# Side-chain edits in a minibinder against an SRPBCC family protein

The binder covered a largely hydrophobic surface on an SRPBCC family protein from Bacteroidota. A helical stretch rich in methionine and leucine, with an arginine partway along it, formed much of the site, and neighbouring strands and loops supplied the rest.

Target sequence: MATFNSDEVIIARDPGYIFEFLADFGNFEKLMPPQVTDWKSDSESCSFNIQNMATLGMRYRSRIPNSRIDIVADGKVPFPFDLQCFIDETGTDTSRVKLQFNADLSPMLMMMASRPLGNFINILAVKLKEICEAVS

Starting binder, 88 residues: SVRAEIAAAMERYKVEGKVKMRARYEREMAAAGGAVDEEEAEEAFERELRIFELLATFGLGYLLDREVDEQDLADLKAFQQAYLDSLN

The two are predicted to dock like this:
Amino acid sequence: MATFNSDEVIIARDPGYIFEFLADFGNFEKLMPPQVTDWKSDSESCSFNIQNMATLGMRYRSRIPNSRIDIVADGKVPFPFDLQCFIDETGTDTSRVKLQFNADLSPMLMMMASRPLGNFINILAVKLKEICEAVS
Amino acid sequence: SVRAEIAAAMERYKVEGKVKMRARYEREMAAAGGAVDEEEAEEAFERELRIFELLATFGLGYLLDREVDEQDLADLKAFQQAYLDSLN
């Protein structure tokens, strides 16, 4: 299991705002890069395509209000993975967020995956900050 | 343009990577001498190829979302070459 952590981001929103955004897969779609298409979701799960090469599914494993979101691979996936979101209050209407992506990859693929998955998790954290702070 | 060179590098990487992965797989199967279930090994390898292609393509996606320069191209090529070399 390989672990990829984002840099911590400081978001000018209370933890509840960030939690409610992440706890809804309809909102989660807004964080995804343009290669992600055909997004479908309900309250517990989502599915999507990556550039017509793969269909992936995810579901919530746990949602701890204002603090933690755990998302896991769901259904038929190319490799087992999870995404963990950590939210800490740092002041009035200010939060610290870190994202962690864990993937079960073969030794052959682990070296090549470091850059794309490391970049992915950091971009996801930055997009979360941008979207959360842009809402009036 | 740098963006066009990045796209070309990614395409060459995917093609060359799959060739080297198959060559490595064939060497490993020959060394095993029939000590493994060939059908299961082939299925696992085909899965590895699909994951490689997915991850290579997904990495390109982040570059399409931002400005890129000659340093980004150089870094990409160096990373790609290091992986290709690891397959020899």

The binder's second helix made most of the contacts, supported by the first and third. All structures and effects on binding came from computational prediction, so they are plausible estimates and not measurements. Each design was made from, and compared with, the best one so far, called the template.

## The central helix and its flanks

L55M + D75L was far inferior by the score. Binder Leu55, in helix 2, had nestled among target Phe79, Met112, Ala113 and Leu117, while Asp75, in helix 3, had a backbone hydrogen bond with target Arg115. The variant could not be placed reliably on the target, and the effects of the two edits could not be separated.

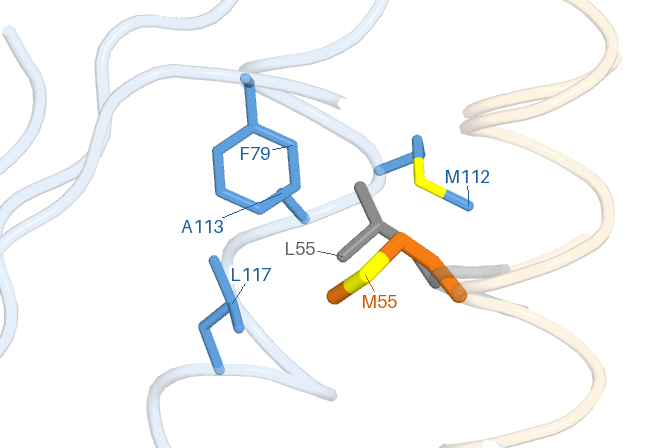
L55M laid onto the template's pose, with the old side chain gray, the new one orange, and target Phe79, Met112, Ala113 and Leu117 blue. Only one of the repeated predictions is pictured each time, with dashes for its possible hydrogen bonds; some don't hold up in repeat predictions, and the text doesn't count them.

D75W + A82S, both in helix 3, was predicted to destabilize the complex. Binder Trp75 lay against target Arg115 without the former hydrogen bond, and Ser82 gave up alanine's marginal contact with target Met111. Binder Tyr83 also lost its hydrogen bond to the backbone of target Met108, so the new packing may not have repaid the polar losses.

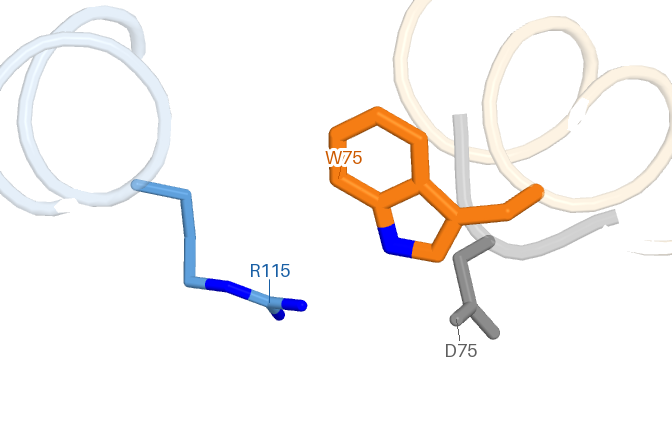
D75W beside target Arg115.

E48Y + F52L proved much inferior by the score. In the template, helix 2 used Glu48 to hydrogen-bond to target Ser106 and touch Leu109, and Phe52 to cover target Met112. The edits removed a carboxylate at one site and an aromatic ring at the other, but no dependable binding arrangement emerged to show which mattered.

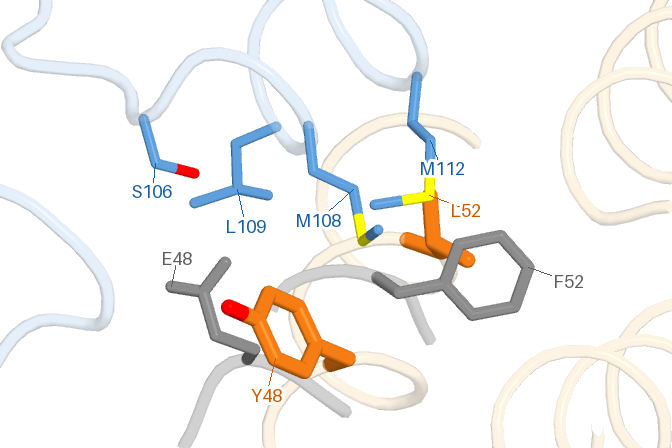
E48Y + F52L with target Ser106, Met108, Leu109 and Met112.

I51M + F52H was expected to destabilize the complex greatly. Binder Ile51 had rested on target Pro78, Phe79 and Leu109, next to the contact between binder Phe52 and target Met112. A flexible methionine and a polar histidine may have suited this nonpolar patch less well, although the variant's placement was too uncertain to tell.

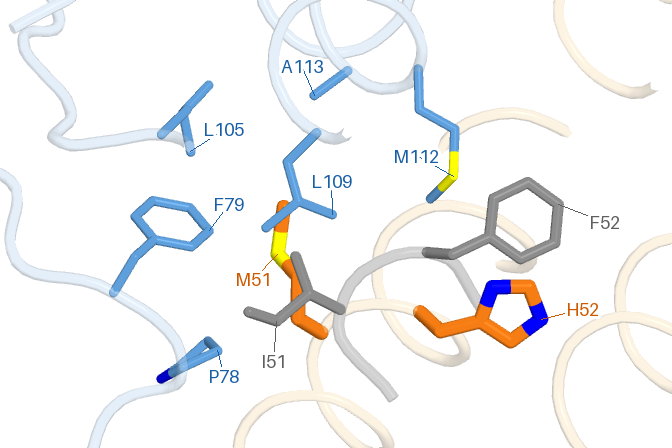
I51M + F52H with target Pro78, Phe79, Leu109 and Met112.

R47I, a single edit in helix 2, was far inferior by the score. Binder Arg47 had no persistent contact with the target, yet its replacement left no credible model of the complex. The contacts did not explain this result.

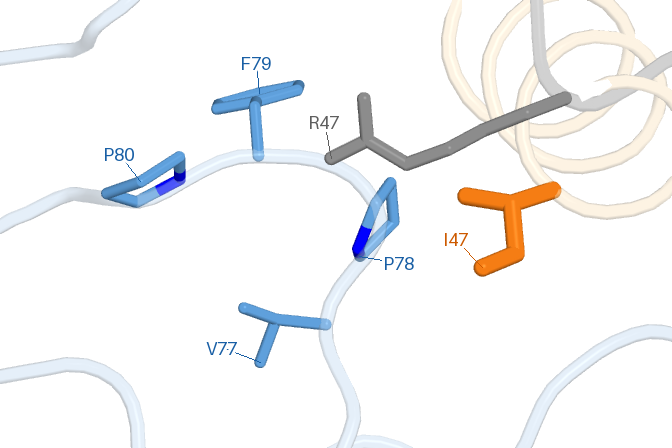
R47I with target Val77, Pro78, Phe79 and Pro80.

For E53F + D75E, a large destabilization was predicted. Binder Glu53 had leaned on Met53 in a target strand, and binder Asp75 had bonded to target Arg115. Phenylalanine often pairs well with methionine, but here the binder took up no reliable position and the cause remained unclear.

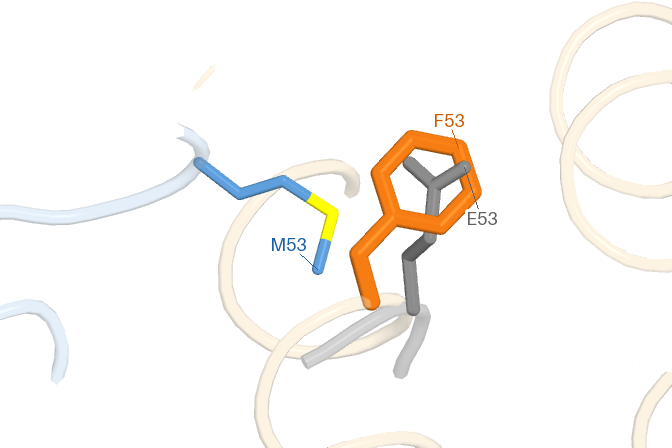
E53F beside target Met53.

## The target's helical stretch and adjoining loops

G59D + D75E was far superior by the score. Binder Gly59, in helix 2, had only grazed target Pro116, whereas Asp59 packed against Pro116 and Arg115 and formed a salt bridge with the arginine. Binder Glu75 made no lasting contact, while Leu76 reached target Arg115 and Phe58 gained a backbone hydrogen bond to target Gln35. The new charge pair was a plausible reason for the gain, though neither edit was tested alone. This design became the template.

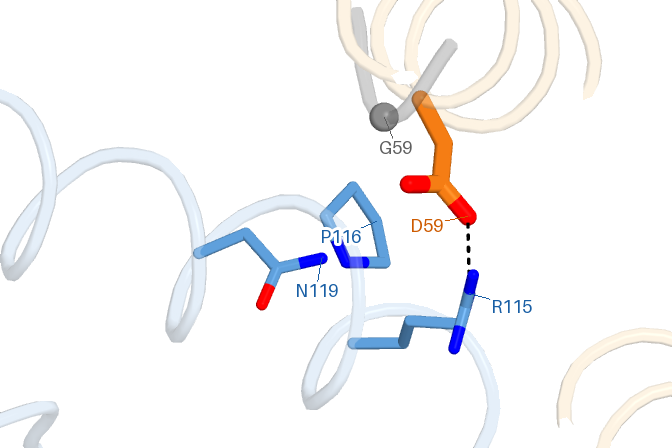
G59D with target Arg115, Pro116 and Asn119.

E48R + L55F was predicted to destabilize the complex severely. Binder Arg48 lost the hydrogen bond to target Ser106 and the contact with Leu109, merely brushing Met108 and Met112. Binder Phe55 kept leucine's partners, but nearby Ile51 parted from target Phe79. The lost bond, crowding by the larger ring, or both could have been responsible.

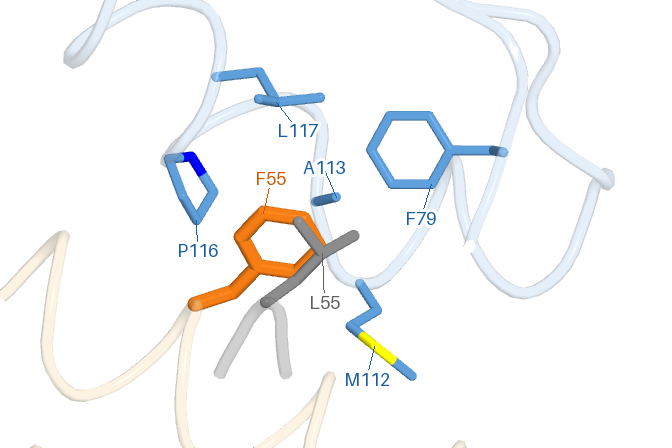
L55F among target Phe79, Met112, Ala113, Pro116 and Leu117.

By the score, I51M + F79L was greatly inferior. Binder Met51 retained isoleucine's contacts, but Leu79, in helix 3, touched only target Arg115, where phenylalanine had also reached Met112. Binder Glu48 lost its bond to target Ser106 as well. Thinner coverage of the target helix may have contributed.

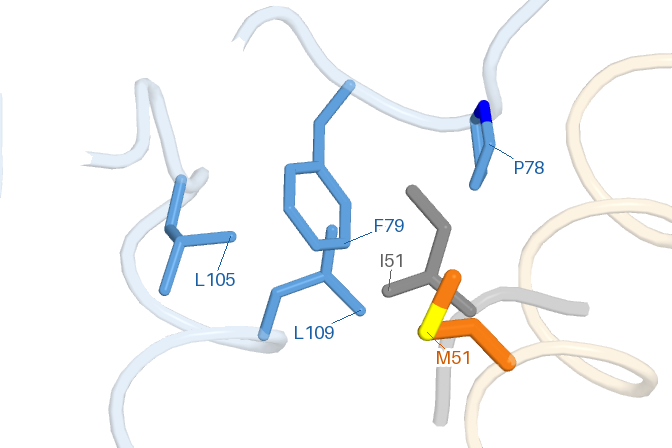
I51M with target Pro78, Phe79, Leu105 and Leu109.

R24M + E48H was inferior by the score. In binder helix 1, Met24 scarcely reached target Met108, on which arginine had rested. Binder His48 preserved the hydrogen bond to target Ser106 and added packing on Met108, so keeping that bond was not enough to make this pair favorable.

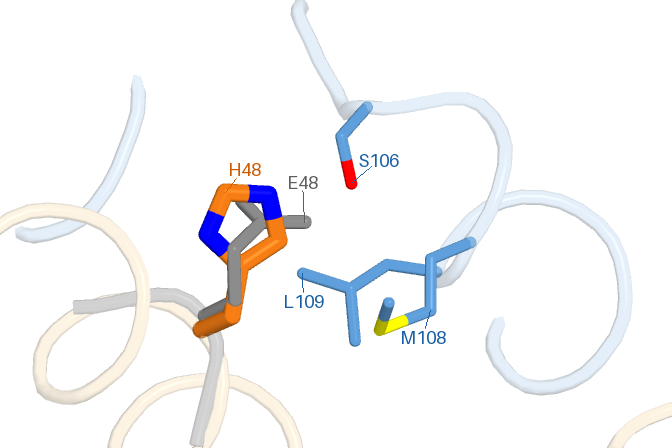
E48H with target Ser106, Met108 and Leu109.

M21S + F58A brought a large predicted destabilization. Binder Phe58 had spanned target Pro33, Gln35, Ile50 and Phe120, and alanine held none of these contacts. In binder helix 1, Ser21 kept only a trace of methionine's contact with target Met108. Both edits removed hydrophobic bulk, which probably accounted for the result.

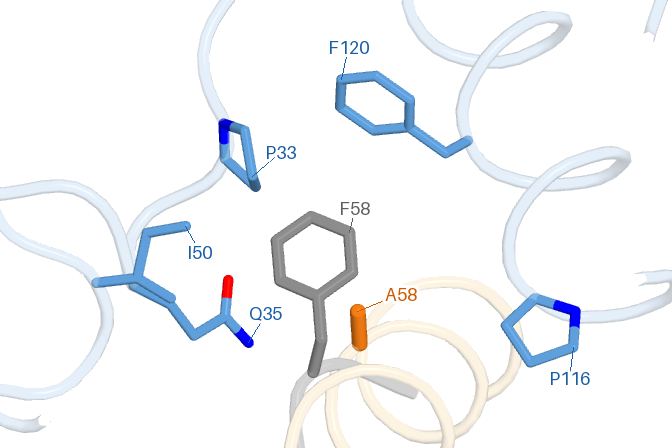
F58A with target Pro33, Gln35, Ile50 and Phe120.

F79Y + Y83F, which moved a hydroxyl between two rings of helix 3, was inferior by the score. Binder Tyr79 gained hydrogen bonds to target Ser114 and the nearby backbone. Binder Phe83 lost the bond to the backbone of target Met108 and the packing on Met111. The added bonds may not have offset these losses or the cost of burying a polar group.

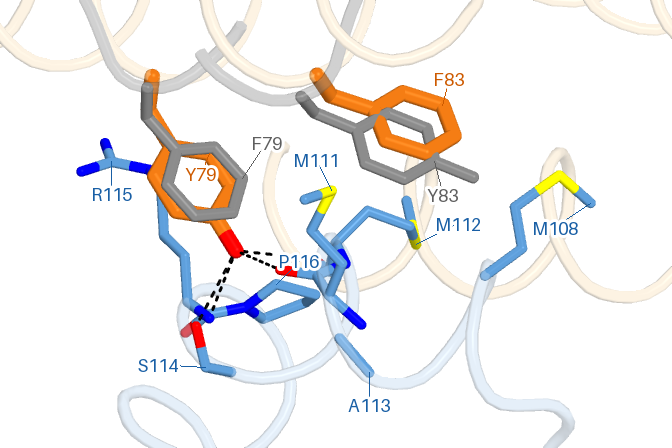
F79Y + Y83F with target Met108, Met111, Met112, Ser114 and Arg115.

L76E alone was predicted to destabilize the complex strongly. Binder Leu76 had lain against target Arg115, and in the variant both Glu76 and its neighbour Glu75 formed salt bridges with it. However, binder Asp59 stopped packing on that arginine, and Phe58 let go of target Gln35. An extra acid seemingly competed for an already paired charge while removing its nonpolar support.

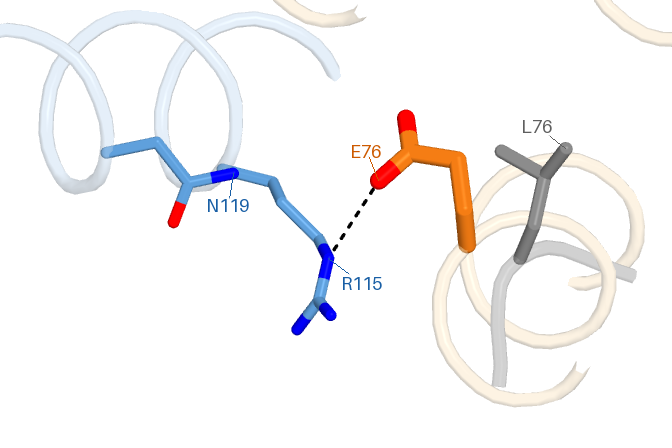
L76E with target Arg115 and Asn119.

## The two ends of the interface

E48F was far inferior by the score. The ring contacted target Met108, Leu109 and Met112 but could not hydrogen-bond to Ser106. Target Met108 also lost its packing with binder Met21 and its backbone bond to binder Tyr83. This isolated edit suggested that position 48 needed a polar partner for the serine more than added hydrophobic surface.

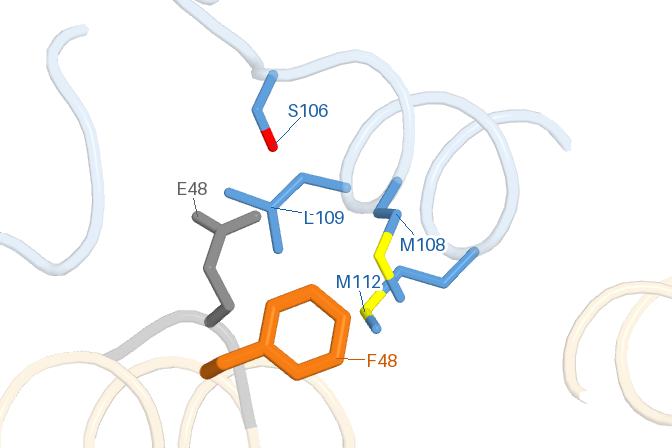
E48F with target Ser106, Met108, Leu109 and Met112.

E48D + E75D was predicted to stabilize the complex. Binder Asp48 kept the bond to target Ser106 and the contact with Leu109, while the restored Asp75 lightly touched target Arg115. Binder Phe45 now met target Met108, Leu54 regained target Ala54, and Gly61 formed a backbone hydrogen bond to target Gln35. The shorter acid may have let helix 2 seat better, though the credit could not be divided. Both edits entered the template.

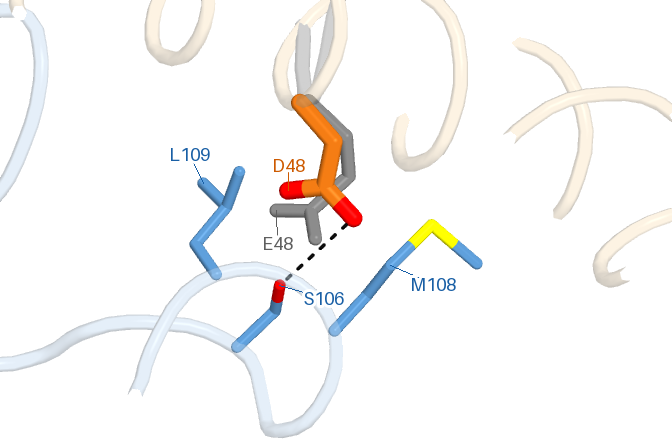
E48D with target Ser106, Met108 and Leu109.

Y62L was superior by the score. Late in binder helix 2, Tyr62 had rested on target Asn119 and Ile123. Leucine kept these partners and also reached Pro33 and Phe120, although binder Phe58 lost target Pro33 and Leu55 lost target Pro116. The compact aliphatic side chain probably fitted this hydrophobic corner better, and the edit was kept.

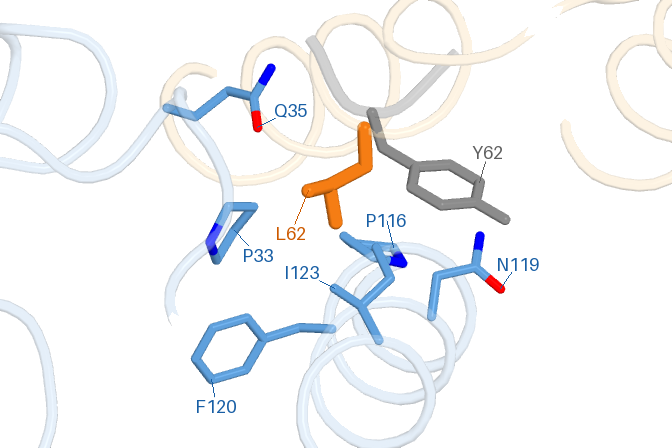
Y62L with target Pro33, Asn119, Phe120 and Ile123.

## The interface as a whole

The best design carried E48D + G59D + Y62L. It was far superior to the start by the score, and its interface was predicted with confidence.

Final sequence: SVRAEIAAAMERYKVEGKVKMRARYEREMAAAGGAVDEEEAEEAFERDLRIFELLATFDLGLLLDREVDEQDLADLKAFQQAYLDSLN

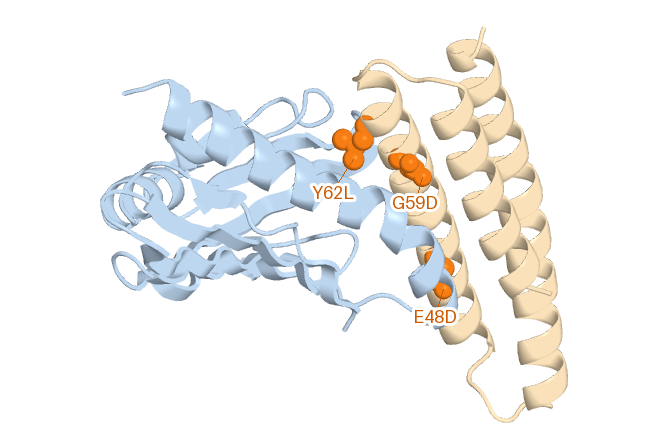
The final complex, with the target pale blue, the binder pale orange and the side chains changed by E48D + G59D + Y62L as orange spheres.

The predictions favored a hydrophobic face on binder helix 2, made of Ile51, Phe52, Leu54, Leu55, Phe58 and Leu62, with Phe79 and Tyr83 of helix 3 covering target Met112. They also favored two short acids on the binder: Asp48 to hydrogen-bond with target Ser106, and Asp59 to pair with target Arg115, supported by a nonpolar Leu76.

Single edits argued against phenylalanine at binder position 48, glutamate at 76 and, for unexplained reasons, isoleucine at 47. Paired edits cautioned, less conclusively, against shrinking the rings at 52, 58 and 79 or replacing the branched side chains at 51 and 55. New salt bridges and hydrogen bonds did not by themselves improve predicted binding, and some came at the expense of established contacts.